Engineer: An arginine on a loop, beside strands rich in aromatic residues, marks this site on the surface-adhesin protein E-like domain-containing protein of a Burkholderiaceae bacterium. The binder is a nanobody, numbered sequentially along its chain.

The target is MTKFLLLPVFAFSITSNATSWVRVAEDNIQTLYVDKDRLVKREKEVVYWTLINYKNNNISSVIKYKTVCGERKKIQLYFSYYNEPMGRGRIVSQDNWEKSYIPKPGSAKHKVMKFVCQQTE

The starting nanobody is EVKLVESGGGLVQPGGSLRLSCAASGSTSIFNYMGWYRQTPGKQRDLVADINIDGSTYYGDSVKGRFTISRDNTKNTVYLQMNSLKPEDTAVYYCYGFRDPENDYWGQGTQVTVSS

Modelled complex:
Amino acid sequence: MTKFLLLPVFAFSITSNATSWVRVAEDNIQTLYVDKDRLVKREKEVVYWTLINYKNNNISSVIKYKTVCGERKKIQLYFSYYNEPMGRGRIVSQDNWEKSYIPKPGSAKHKVMKFVCQQTE
Amino acid sequence: EVKLVESGGGLVQPGGSLRLSCAASGSTSIFNYMGWYRQTPGKQRDLVADINIDGSTYYGDSVKGRFTISRDNTKNTVYLQMNSLKPEDTAVYYCYGFRDPENDYWGQGTQVTVSS
């Protein structure tokens, strides 16, 4: 009895699509994305990942947040800061110290919070 | 309110030296990352050098061996020692400070001109 385990060996950039960045907001200095593959909502609490491309120096950050929908604050759980857009290149800074923020109403960052809270699943 | 203020720019002959300083005011928090970028007209800002809170540094290829970045966390200040200056180093030099993704800051820039 013969078992053939066909495991194709991936030899190149399969990693490019493990994360699905959706552009959610933009202003003069930044473009903001949410990873729809890593968005977890339980009741009113959402844990989500964002990416910011900073236009003036072509750098980026990848940030993990938690927010309770209906509240105005978000809690930063982790960030990593990269020397290239889209979370590429080398990490130049990272921190897992929790910090609380209240985005200004109407800002690009506030639009991201509204977007993640409007996701049904 | 946090402000970054650069100083130390100016006119210098090729082969000369300048020391740039950038002081943060209005905050006692230490920046996770500080750096110097430079820009010539019509081009994007290019990284010159950066330094993390732990003191580790990175240099753009065109300045390695000639420029040295350092920081003094007690003064919330970053420095750029520029030696062996060349005409192609002529640019506006900007200080950049990153505390976290919600709080990053640019200075107004200081002109460095390397000319005979």
């Amino acid at each position: 009895m013969t078992k053939f385990l066909l495991l194709p060996v991936f030899a190149f950039s399969i990693t490019s699509n493990a994360t699905s960045w959706v552009r959610v907001a933009e202003d003069n200095i930044q473009t903001l994305y949410v990873d729809k593959d890593r968005l977890v909502k339980r009741e009113k609490e959402v844990v989500y990942w964002t990416l910011i491309n900073y236009k003036n120096n072509n750098i980026s950050s990848v940030i993990k947040y938690k927010t309770v929908c209906g509240e105005r604050k978000k809690i930063q759980l982790y960030f990593s800061y990269y020397n290239e857009p889209m979370g590429r290149g080398r990490i130049v800074s990272q921190d897992n110290w929790e910090k609380s923020y209240i985005p200004k109403p109407g800002s690009a960052k506030h639009k991201v919070m509204k977007f993640v809270c409007q996701q049904t699943e | 309110e946090v402000k970054l203020v650069e100083s130390g720019g100016g006119l210098v002959q090729p082969g000369g030296s300048l020391r740039l300083s950038c002081a943060a005011s209005g905050s006692t928090s230490i920046f996770n990352y500080m750096g110097w970028y430079r820009q010539t007209p019509g081009k994007q800002r290019d990284l010159v050098a950066d330094i993390n809170i732990d003191g580790s540094t990175y240099y753009g290829d065109s300045v390695k061996g000639r420029f040295t970045i350092s920081r003094d966390n007690t003064k919330n200040t970053v420095y750029l020692q520029m030696n062996s200056l060349k005409p192609e180093d002529t640019a506006v030099y900007y200080c950049y400070g990153f505390r976290d993704p919600e709080n990053d800051y640019w200075g107004q820039g200081t002109q460095v001109t390397v000319s005979s």

What does D100Y do?

Analyst: It makes a much poorer predicted binder. Every structure and outcome here is computed, and none comes from an assay. In the parent, Asp100 of CDR3 forms a salt bridge with target Lys99, and both hydrogen-bonds to and rests against target Tyr101. Tyrosine removes the charge and adds bulk, which may be why no reliable pose emerges.

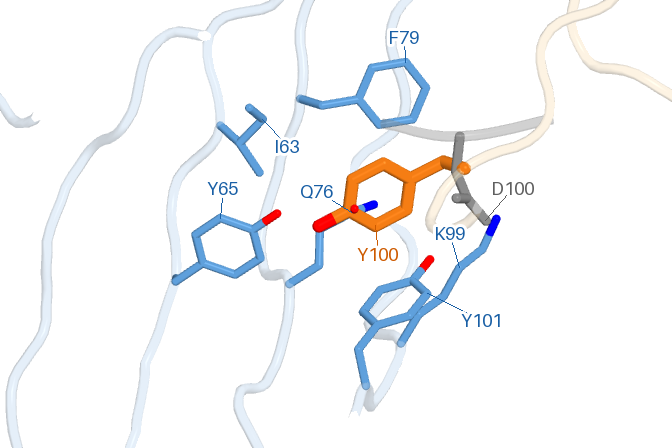
D100Y overlaid on the parent's pose near target Lys99 and Tyr101, with the old side chain gray, the new one orange and target residues blue. In every panel, a dashed line is a polar contact in that particular model; a bond that most other predictions lack is treated as absent in the text.

Engineer: What about I53S, in CDR2?

Analyst: The score is essentially unchanged, and the parent stays. Neither isoleucine nor serine makes lasting contact with the target here.

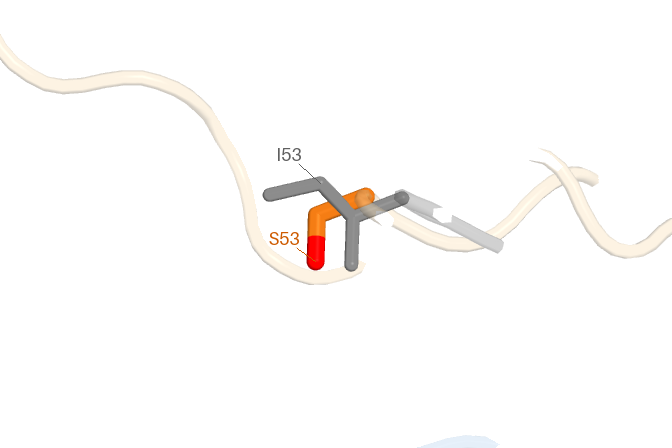
I53S, with no target residue near enough to draw.

Engineer: And T28I+D100Y?

Analyst: That design is far less likely to bind, by the model. Thr28 in CDR1 has no steady contact to lose, and isoleucine there does not make up for replacing Asp100. The pose is again uncertain.

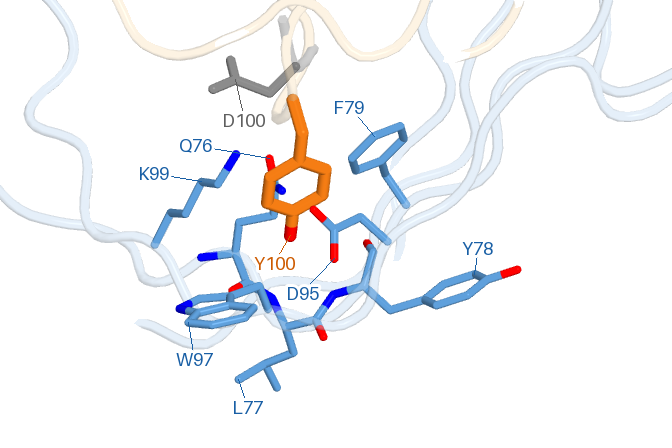
D100Y overlaid on the parent's pose near target Phe79, Asp95 and Lys99.

Engineer: How does D100Y+D104Q fare?

Analyst: It is far inferior by the score. The parent's Asp104, in CDR3, only grazes target Tyr54. With no dependable pose, glutamine's effect cannot be read, and D100Y alone is enough to cause such a drop.

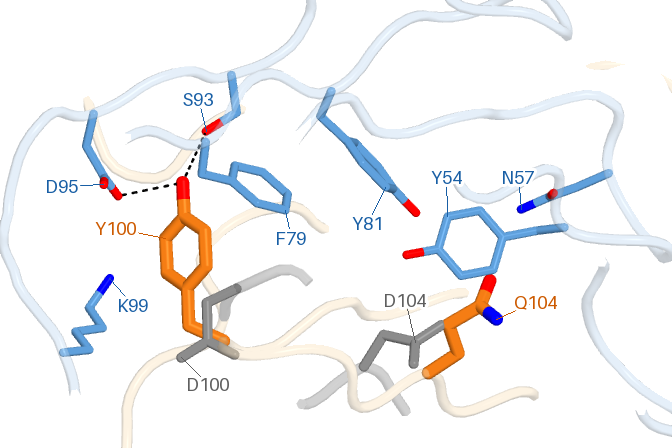
D100Y+D104Q, with target residues including Tyr54, Phe79 and Lys99.

Engineer: What happens with F31I+Y33L, in CDR1?

Analyst: The result is a poorer predicted binder. The parent's Phe31 makes no steady contact, while its Tyr33 lies against target Tyr81 and Val92. Disturbing that hydrophobic contact is the likelier cause, but the pose is unreliable and the two mutations come together.

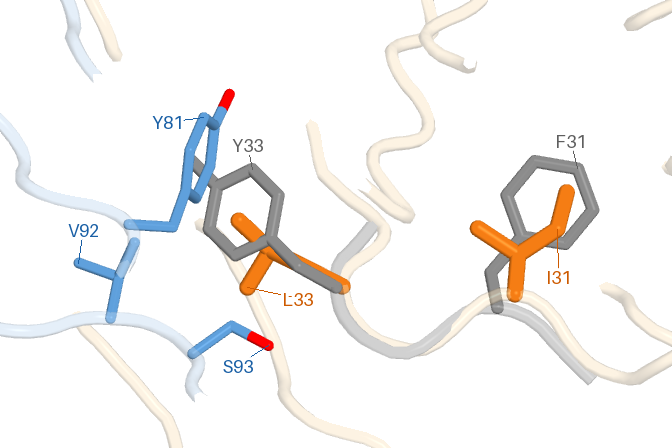
F31I+Y33L overlaid on the parent's pose beside target Tyr81, Val92 and Ser93.

Engineer: And D54G+D104Q?

Analyst: This one is more likely to bind, by the model, and becomes the parent. Binder position 54, in CDR2, stays clear of the target either way. Gln104 packs against target Tyr54, which aspartate only brushed, and a longer, neutral side chain plausibly suits that ring. The binder's framework Tyr37 also gains a hydrogen bond to target Asn57, and its Pro101 meets target Gln76. Neither mutation can take sole credit.

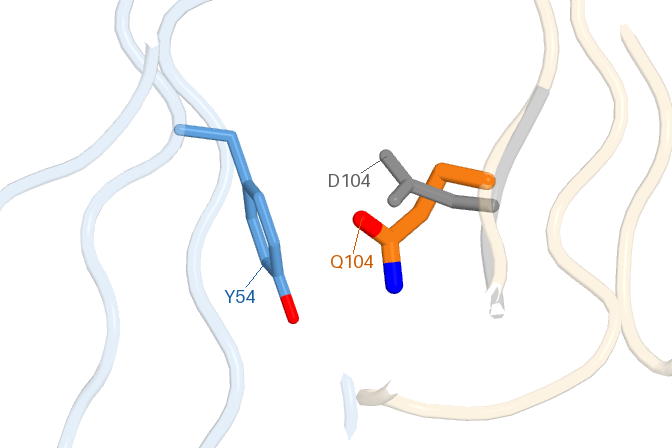
D104Q beside target Tyr54.

Engineer: What does D100Y do to this parent?

Analyst: It is far inferior by the score, with no trustworthy pose. This parent's Asp100 still engages target Lys99 and Tyr101, and the gains elsewhere apparently cannot replace that.

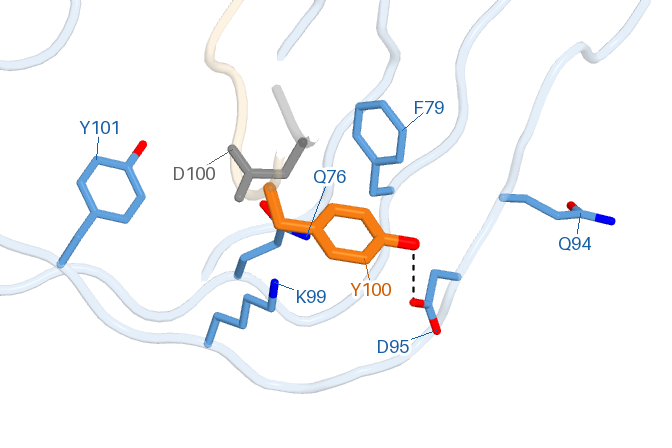
D100Y near target Phe79, Lys99 and Tyr101.

Engineer: And Y33L alone?

Analyst: By the model, binding becomes much less likely. The parent's Tyr33 covers target Tyr81 and Val92, whereas the leucine design finds no convincing pose. Hydrophobic character alone seems insufficient here.

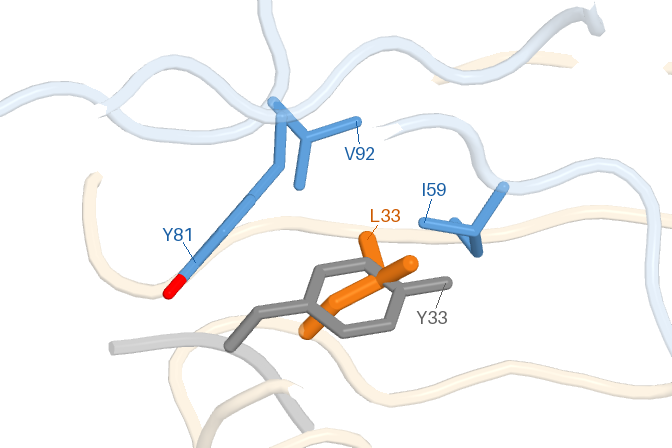
Y33L near target Ile59, Tyr81 and Val92.

Engineer: How about N103D, in CDR3?

Analyst: It scores about level with the parent and is not kept. Asparagine just brushes target Tyr101, and aspartate makes no lasting contact. Elsewhere, binder packing on target Tyr81 and Phe79 grows, while contacts with target Tyr54 and a hydrogen bond to Val92 are lost. These shifts may cancel.

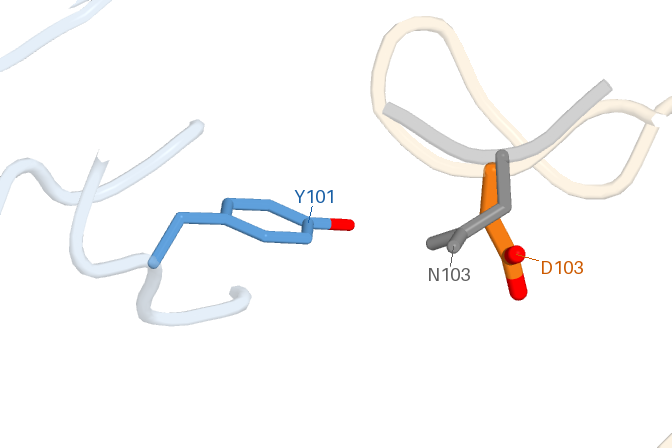
N103D near target Tyr101.

Engineer: What comes of Y58N, in CDR2?

Analyst: A better predicted binder, which becomes the parent. Both tyrosine and asparagine lie against target Arg90, the loop arginine. A small polar amide is a reasonable neighbor for an arginine, but the contacts do not explain the gain.

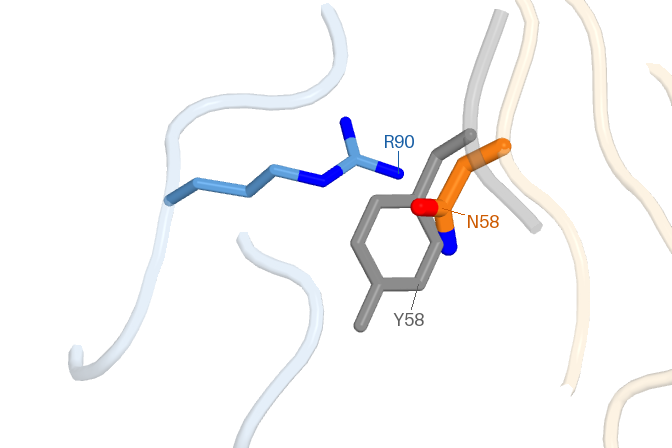
Y58N beside target Arg90.

Engineer: And Y33V?

Analyst: It is far superior by the score and is carried forward. Valine keeps tyrosine's contacts with target Tyr81 and Val92. The binder's Asn58 now hydrogen-bonds to target Arg90. Its Tyr96 gives up target Ile59 and a hydrogen bond to Tyr81, and instead packs against and hydrogen-bonds to target Asn57. Compact valine may let the surfaces settle differently. Since leucine fares worse than the larger tyrosine, shape probably matters as well as size.

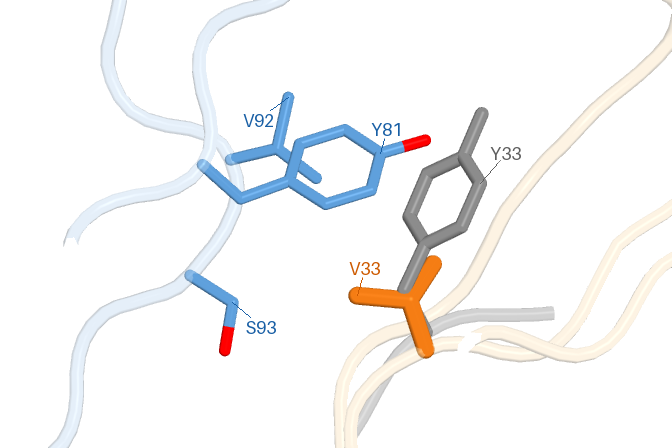
Y33V beside target Tyr81, Val92 and Ser93.

Engineer: What about N52L+D100P?

Analyst: The pair gives a much poorer predicted binder. The parent's Asn52, in CDR2, hydrogen-bonds to the backbone of target Val92, which leucine cannot do with its side chain and only grazes. Pro100 rests on target Phe79 but loses aspartate's links to Lys99 and Tyr101. The binder's Val33 also leaves target Val92, and the hydrogen bond to Arg90 goes. Some new contacts form, apparently without compensating, and either mutation could be responsible.

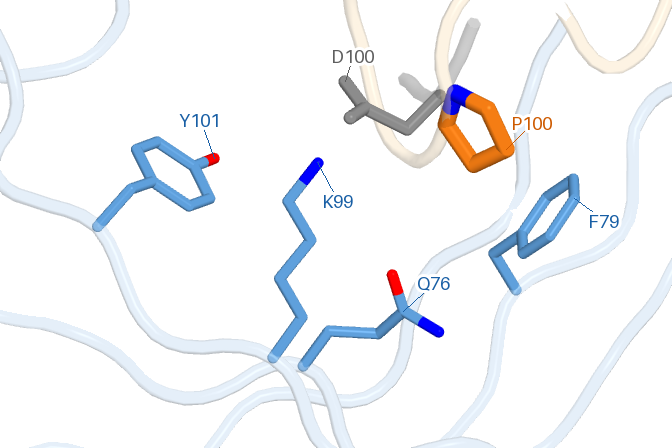
D100P near target Phe79, Lys99 and Tyr101.

Engineer: And E102A, in CDR3?

Analyst: Binding is far less likely, by the model, and no pose is dependable. The parent's Glu102 forms salt bridges with target Lys74 and Lys109, hydrogen-bonds to Tyr65, and packs against Tyr101 and Lys109. Alanine has neither the reach nor the charge, so it probably leaves this basic patch without a partner.

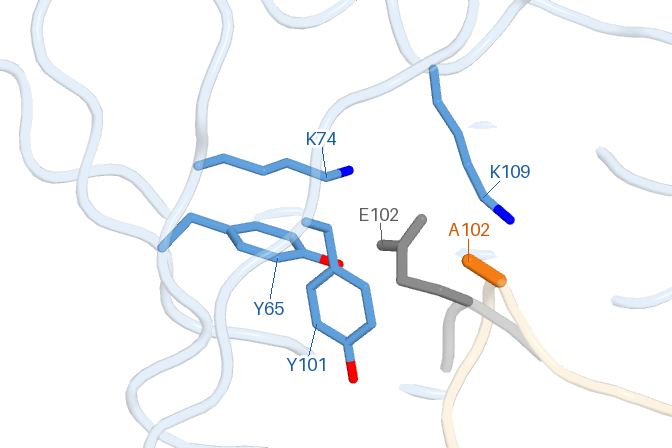
E102A overlaid on the parent's pose among target Tyr65, Lys74, Tyr101 and Lys109.

Engineer: How does Y96W+F98I do, also in CDR3?

Analyst: By the score it is far inferior. The parent's Tyr96 hydrogen-bonds to target Asn57 and lies against it and Tyr81, while tryptophan only skims Asn57, Ile59 and Val92. The parent's Phe98 spans target Tyr54, Phe79 and Tyr81, and isoleucine keeps only Tyr81. Hydrogen bonds to target Val92, Arg90 and Tyr101 also disappear, though others form to Lys109 and Asn57. A poorer fit to the aromatic surface is plausible, but the blame cannot be divided.

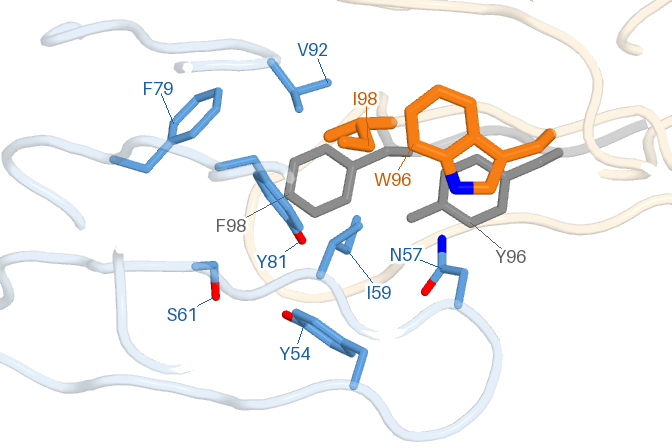
Y96W+F98I among target Tyr54, Asn57, Phe79 and Tyr81.

Engineer: And Y96V?

Analyst: It makes a much poorer predicted binder. Valine holds no steady contact where tyrosine reaches target Asn57 and Tyr81. The binder's Phe98 also leaves target Tyr54 and Phe79 and meets Ile59. Tyrosine's ring and hydroxyl may therefore both grip the target and help position this neighbor.

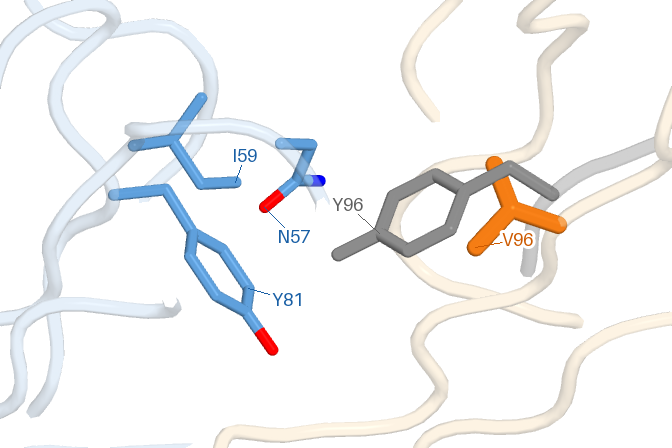
Y96V near target Asn57, Ile59 and Tyr81.

Engineer: What about V33L+D100P?

Analyst: That design is much less likely to bind, by the model, with no reliable pose. It replaces the valine against target Tyr81 and Val92 and the aspartate paired with target Lys99. Other replacements of Asp100, and leucine at binder position 33, fare badly too, so both may contribute.

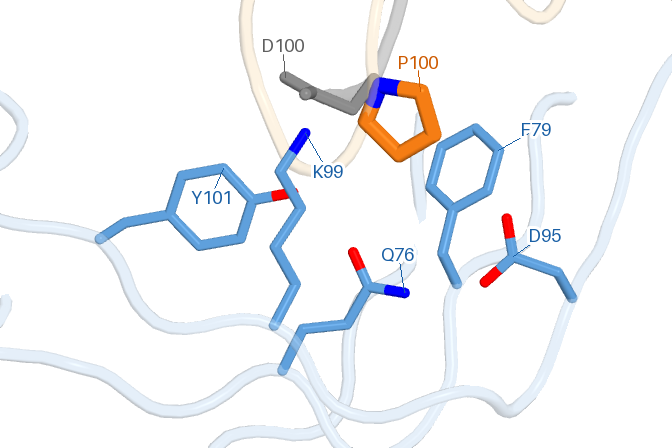
D100P near target Phe79, Lys99 and Tyr101.

Engineer: Which design comes out best overall?

Analyst: The one carrying Y33V+D54G+Y58N+D104Q. It is a far better predicted binder than the start, and its modelled interface is confident.

Its sequence is EVKLVESGGGLVQPGGSLRLSCAASGSTSIFNVMGWYRQTPGKQRDLVADINIGGSTNYGDSVKGRFTISRDNTKNTVYLQMNSLKPEDTAVYYCYGFRDPENQYWGQGTQVTVSS

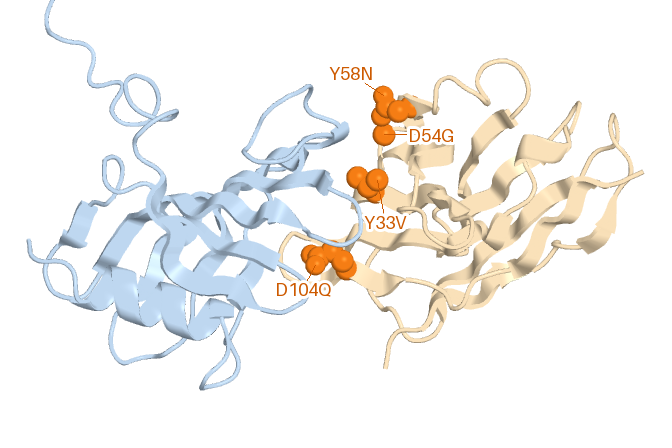
The final complex, with the target pale blue, the binder pale orange and side chains that differ from the start as orange spheres.

Engineer: So what does this target want from a binder?

Analyst: The predictions favor acidic CDR3 side chains facing its lysines: Asp100 for target Lys99, and Glu102 for Lys74 and Lys109. They favor aromatic binder residues alongside, with Tyr96 against target Asn57 and Tyr81, and Phe98 across Tyr54, Phe79 and Tyr81. At binder position 33, compact valine best suits target Tyr81 and Val92.

Around that core, the favored design uses amides: Asn58 at target Arg90, Asn52 at the Val92 backbone and Gln104 on Tyr54, though the last two are not isolated by single mutations. Its framework Tyr37, Gln44 and Trp106 hold the target's stretch from Asn56 to Asn58. The tested changes at binder positions 53 and 103 matter little. The predictions argue against removing either acid, placing leucine at position 33, or replacing the aromatic pair, particularly shrinking Tyr96 to valine.